Designing a minibinder against the protease Prp

How does a binder grip a helix whose exposed face offers so little side chain to hold? At this site on Prp, a ribosomal processing cysteine protease from Clostridia, alanines and a glycine lie among larger isoleucines and tyrosines, with hydroxyl groups and acidic residues close by. A partner has to fit that uneven, largely nonpolar surface while making up for the water it strips from any polar atoms.

The target sequence is: MITAKIFRNSRGAVSGFEISGHAGYAEHGGDIVCAAVSAIAYTAAGYFSEKKCGEKPFEYSEREGFMKLSAPQIGTEASEDRAAADAVLEAAVIGLKQIALSYGTEYIKVID

The starting binder sequence is: GRERRRLQLRILRKMIEAARDLLPSARGAPREFRDSADASLRAWEERVRRPVDSDEFRRLLVGIAALVFRLLAVSAELKRQQ

In silico complex, binder last:
């Protein structure tokens, strides 16, 4: 089972997520649920790797069966950048929830 | 920096890998779509053997992400039809 934990800041916006475990849908190299979850997470990481804004840069770490992304801290003066970052992270969360809906809690659970 | 470019290249490779893992789940899709997806993946796999600059990274990220999300959508639709 994959567990996707969603973190939110005091304003309710997504501040990051942590993904752990394996779906067990197939052997490790053919697990389409893991592939789908990874693709969503890496797309978000890719977006932030190109952004050069914020007081604190995004953080990304991974190891076998684990990855974590923390959104950059963006000051109040950069409200358009904050809105864009929030939208990207909410879209990723929506995607993770849709995967969980499609395959069921046996394979993936989103804790929001 | 060099660390940033290493991360970016790893991201692209992982996304290509994910698309490859998803492709079999779209076997019921039209042949033209599957052939186009495979051709794109072959080109991307070759391209990411070399470093990419910022413009190329952005183009690759968008292109690969678009394919991944199309594969997810196709896979979900085919699953509903069974």

This 82-residue minibinder meets Prp through its first and third helices. All structures and binding outcomes described here are computed, and none is measured in a laboratory. Each step applies one or more mutations to the parent sequence, meaning the best design so far, and is judged against it.

1. What does L61->T do in the binder's third helix? Predicted affinity is lower. Leucine rests against target G46, where the absence of a side chain leaves room for a partner. The shorter, branched threonine may fail to fill that space, but the variant cannot be placed reliably on Prp, so its contacts are unknown.

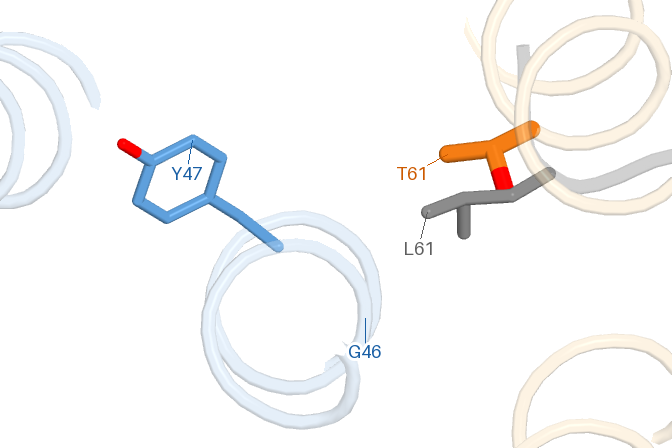
L61->T near target G46 and Y47, with the old side chain in gray, the new one in orange and target residues in blue. Here and below, any dashes link polar atoms that lie close in one sampled model; the description keeps to bonds found in a majority of the models.

2. How do M15->L, S54->D and V68->I fare together? The set is predicted to be deleterious. In the parent sequence, M15 lies against target Y42 and T43, V68 meets target A39, and S54 grazes target E50. No dependable complex emerges for the variant. Altered branching could spoil the fit, or aspartate could repel E50, and this step cannot separate those effects.

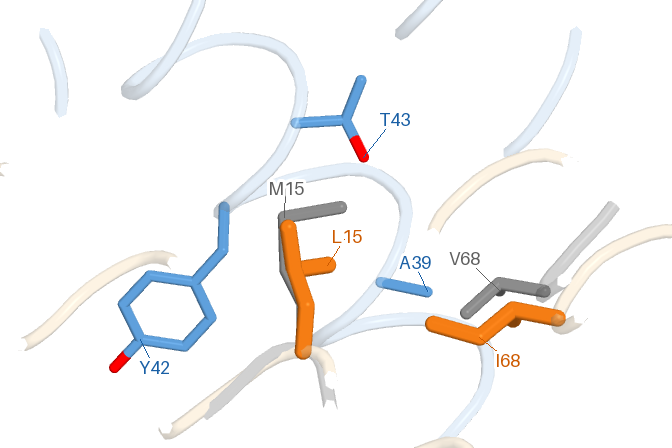
M15->L and V68->I beside target A39, Y42 and T43.

3. Does combining L7->I, R10->K and D21->H in the first helix matter? Computed binding is about the same, and the parent sequence stays. Lysine preserves arginine's salt bridge to target E62. Position 7 only brushes target Y60, and position 21 target A35, both before and after, which may explain the tolerance.

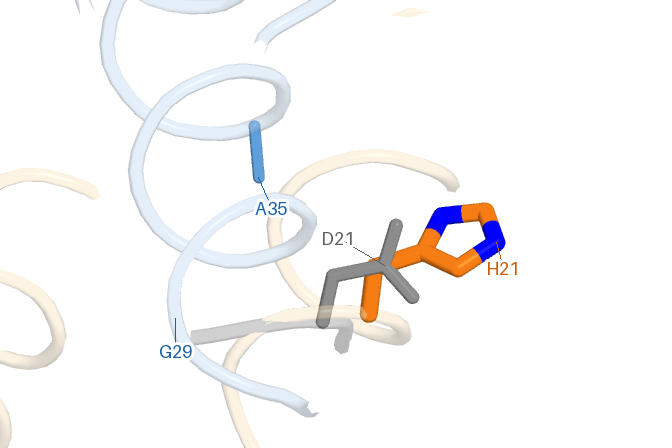
D21->H near target G29 and A35.

4. What follows from reversing a charge with K14->E? The mutation is predicted to be neutral and is not kept. Both side chains lean on target Y42 from the first helix, suggesting that this contact depends on their carbon stems more than on the charge at the tip.

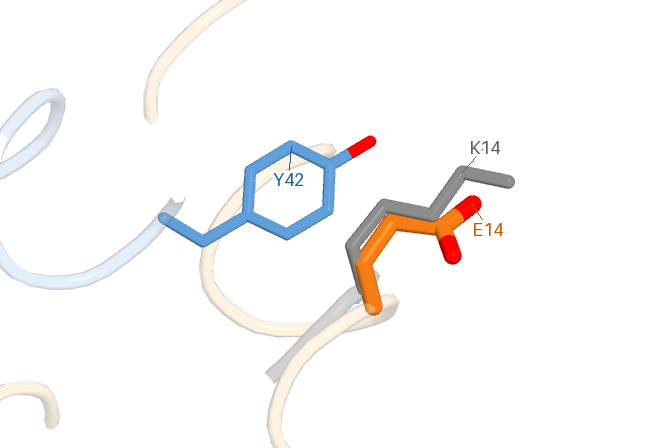
K14->E beside target Y42.

5. What happens with Q8->A, A65->R and F69->S? Computed binding goes down, and no bound arrangement can be trusted. Alanine cannot make the hydrogen bonds that Q8 forms with target S49 and E50. In the third helix, serine removes the ring that covers target I40, while arginine adds bulk and charge near target T43. Any of these could be responsible.

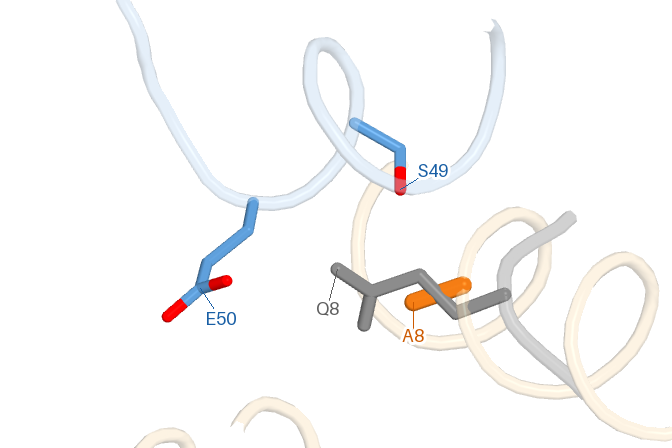
Q8->A next to target S49 and E50.

6. How does the binder respond to K79->Q, near the end of its third helix? Predicted affinity is essentially unchanged, so lysine remains. A hydrogen bond to the backbone of target S102 gives way to packing against target Y103, apparently an even trade.

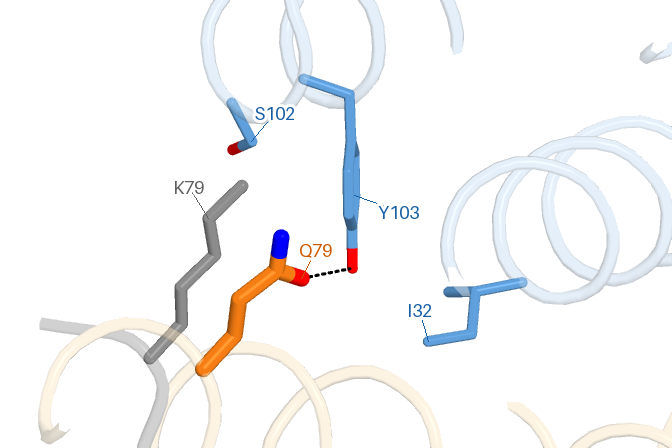
K79->Q with target I32, S102 and Y103.

7. What is the effect of Q8->M alone? It brings a predicted loss. From the first helix, glutamine hydrogen-bonds to target S49 and E50, including the S49 backbone. Methionine has similar reach but no amide, so those polar links probably matter, although the variant yields no reliable structure to confirm it.

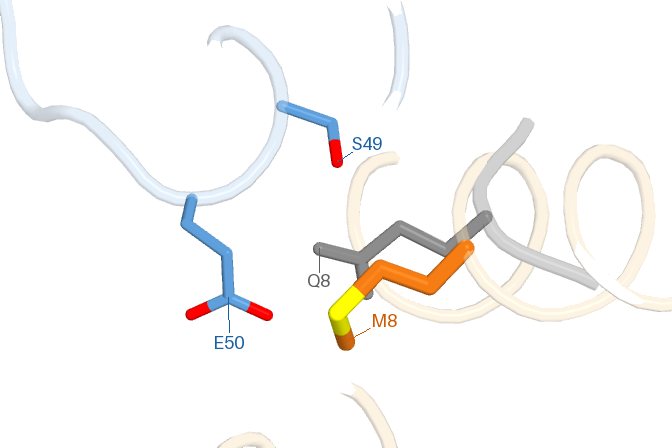
Q8->M beside target S49 and E50.

8. Where does A18->L in the first helix leave the design? Predicted affinity is higher, and this variant becomes the parent sequence. Alanine reaches only target A35, whereas leucine also meets S38, A39 and Y42. Binder F69 gains contact with target A39 too. The broader coverage seems to outweigh losing binder R10's salt bridge to target E62 and the packing of binder M15 and V68 on target T43 and A39, respectively.

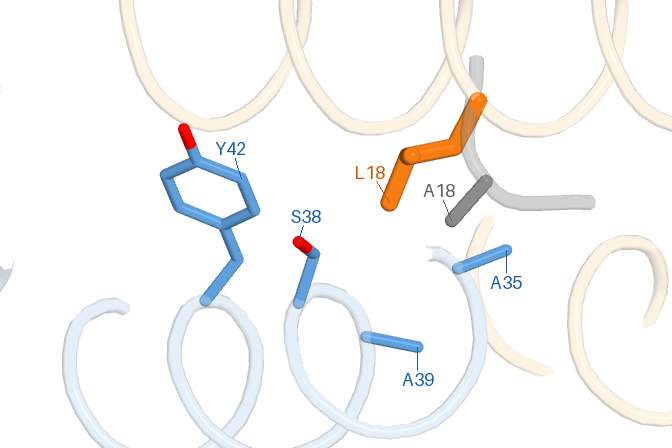
A18->L among target A35, S38, A39 and Y42.

9. What comes of M15->Y, L22->M and R58->A? The variant is inferior by the score, and its position on Prp is uncertain. Tyrosine puts a rigid ring where M15 adjoins target Y42, and methionine replaces the leucine lying on target A35. Alanine gives up binder R58's packing and salt bridge with target E50. Crowding and lost attraction are both plausible causes.

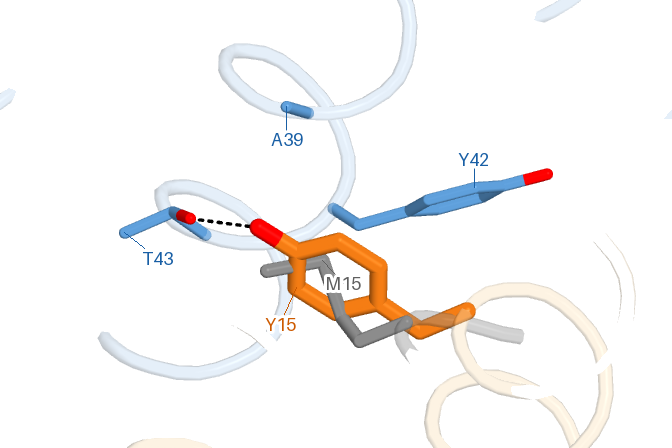
M15->Y near target A39, Y42 and T43.

10. How does F69->M play out in the third helix? It is predicted to be deleterious. The parent's phenylalanine covers target A39 and I40. Methionine is also nonpolar, so the ring's breadth and rigidity may be what count, though without a credible model of the new complex this remains an inference.

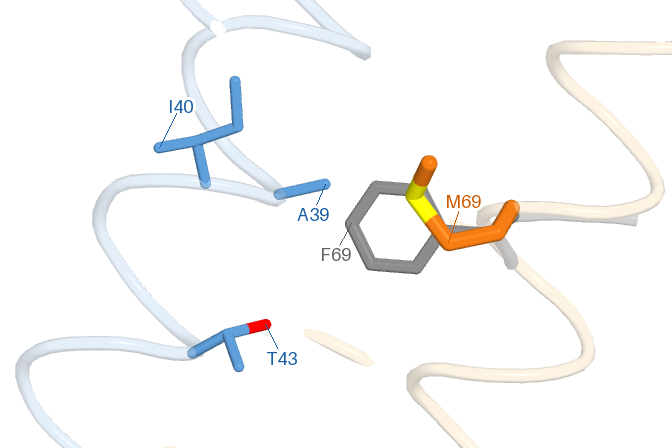
F69->M with target A39, I40 and T43.

11. And what of L61->H, on the same helix? The result is a large predicted gain, and histidine enters the parent sequence. It keeps leucine's contact with target G46, adds packing on T43 and hydrogen-bonds to the Y42 backbone. A flat ring with polar nitrogens plausibly suits a spot where the target's main chain is accessible. Elsewhere, binder Q8 settles against target S49 and binder L72 against target I32, while binder L18 leaves target Y42.

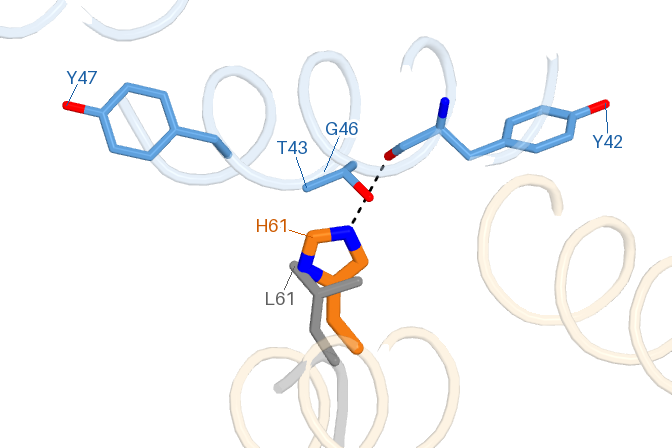
L61->H beside target Y42, T43, G46 and Y47.

12. What do R10->H, L18->A and H61->L do as a group? Computed binding goes down sharply. Binder H10 packs against and hydrogen-bonds to target E62, which arginine scarcely reaches in the parent. However, position 18 loses target S38 and A39, and position 61 loses target T43 and the Y42 backbone bond. Given the previous step, removing H61 is a likely cause, though it is not isolated here.

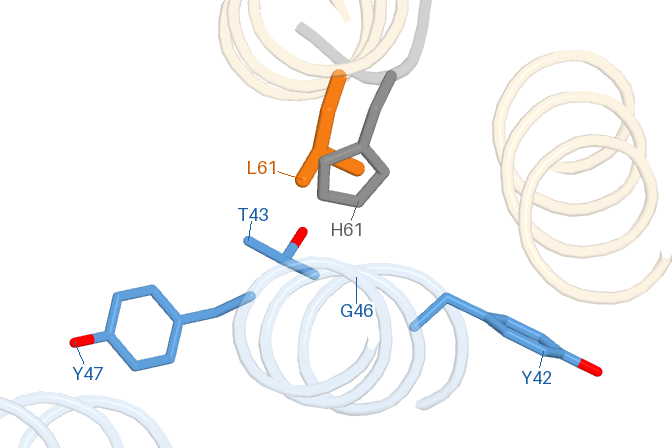
H61->L with target Y42, T43, G46 and Y47.

13. How about R10->H and L18->A with P24->A? This set is superior by the score and is carried forward. H10 hydrogen-bonds to target E62, A18 holds target A35 and A39 but releases S38, and position 24 has no lasting contact as either residue. Binder M15, L22 and S25 gain packing on target T43, A36 and I32, respectively, perhaps because replacing proline lets the first helix settle. The contrast with step 12 points to keeping H61, adding A24, or both. H61 loses its bond to the target Y42 backbone here, so that particular bond appears dispensable.

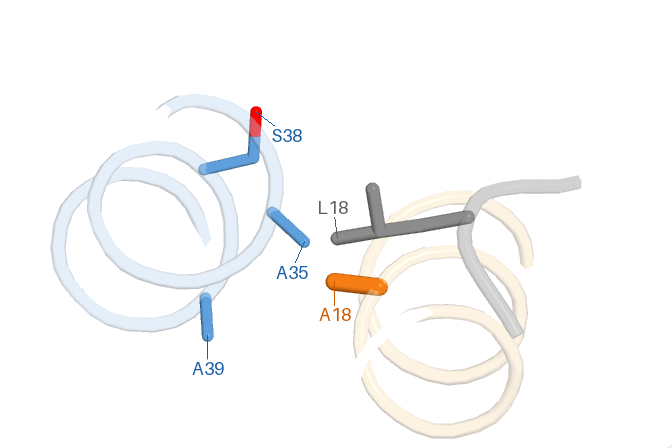
L18->A near target A35, S38 and A39.

14. Does R58->V in the binder's third helix make a difference? Predicted affinity holds roughly level, and arginine stays. Valine still touches target E50 but cannot form the salt bridge. New hydrogen bonds from binder R4 to the backbone of target S49 and E50 may compensate, even as binder Q8 loses its own backbone bond to S49.

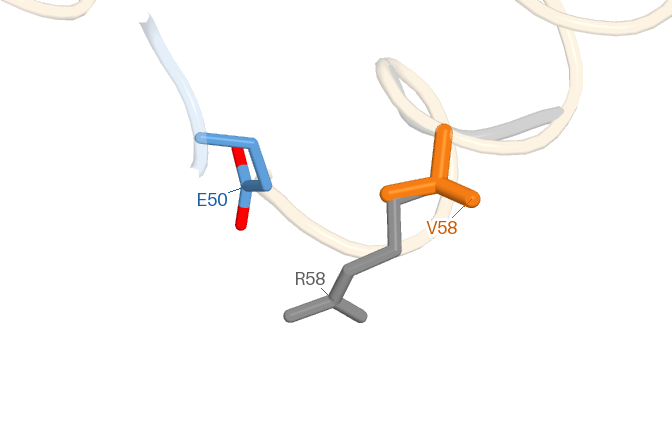
R58->V beside target E50.

15. What results from L7->N, A18->P and F57->Y? Together they give a predicted loss. Y57 keeps the packing on target G46 and E50 and adds hydrogen bonds to S49 and the G46 backbone, while P18 adds contact with target S38. Against that, N7 largely withdraws from target Y60, binder I11 loses target Y42, and binder Q8 loses a bond to target S49. Proline may also strain the first helix, a cost that added contacts need not repay.

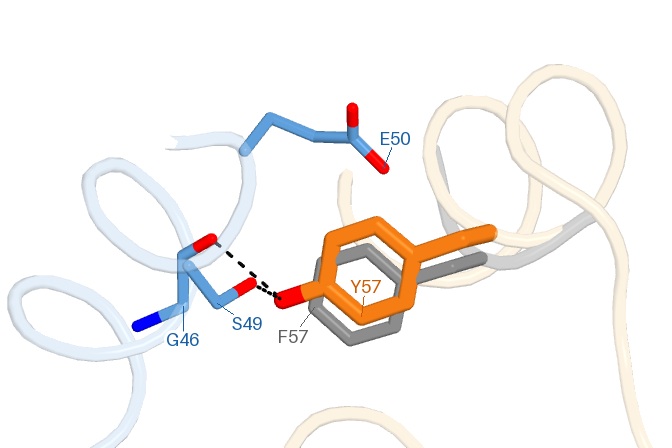
F57->Y among target G46, S49 and E50.

16. How does R58->K compare with the parent sequence? It is predicted to be neutral and is not adopted. Lysine reproduces both the packing and the salt bridge with target E50, and binder D21 picks up target A35. Since valine is also tolerated, positive charge seems optional at this position.

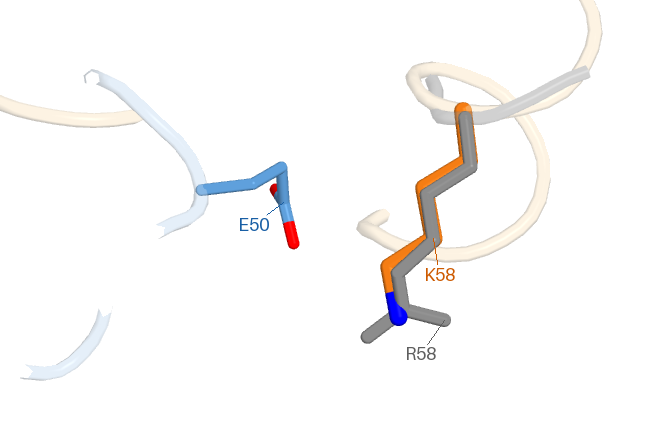
R58->K next to target E50.

17. What is the outcome of S25->G, V68->A and L72->I? Computed binding goes up, and all three mutations are kept. In the third helix, I72 retains leucine's contact with target A36 and extends to I40. The smaller G25 and A68 now only skim target I32 and A39, respectively. Binder L22 gains target I32 and binder D21 gains target G30, while binder Q8 loses its bond to the target S49 backbone. Trimming side chains may let their neighbors sit closer, but no single mutation can take the credit.

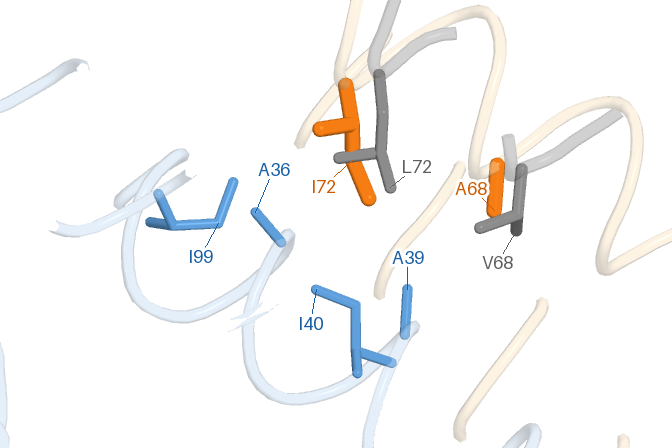
L72->I and V68->A with target A36, A39, I40 and I99.

The design from step 17 is the best overall, with a confidently modelled interface and far higher predicted affinity than the start. It carries R10->H, P24->A, S25->G, L61->H, V68->A and L72->I.

Its sequence is: GRERRRLQLHILRKMIEAARDLLAGARGAPREFRDSADASLRAWEERVRRPVDSDEFRRLHVGIAALAFRLIAVSAELKRQQ

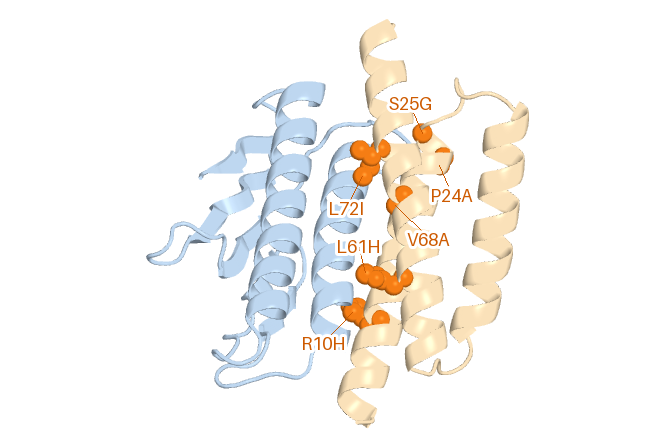
The whole final complex, with the target in pale blue, the binder in pale orange and side chains that differ from the start as orange spheres.

What does Prp want from a binder? The predictions most clearly favor histidine at binder position 61, where it lies across target T43, G46 and Y47 and, in the final model, hydrogen-bonds to the T43 backbone. Around it they favor closely fitted nonpolar side chains. On the third helix, F57 covers target G46 and E50, F69 covers target I40 and T43, and I72 meets target A36 and I40. On the first, I11 and M15 flank target Y42, while L22 spans target I32, A35 and A36. Leucine at binder position 18 helps as a lone mutation, yet alanine serves in the best combination.

Among the polar contacts, the predictions favor glutamine at binder position 8 for target S49 and E50, and the best design pairs H10 with target E62. Charge seems less important at binder positions 14, 58 and 79. The mutations most clearly to avoid are threonine at 61 and methionine at 8 or 69. Replacing M15, or introducing proline at 18 or arginine at 65, also looks unfavorable, though each is tested only alongside other mutations.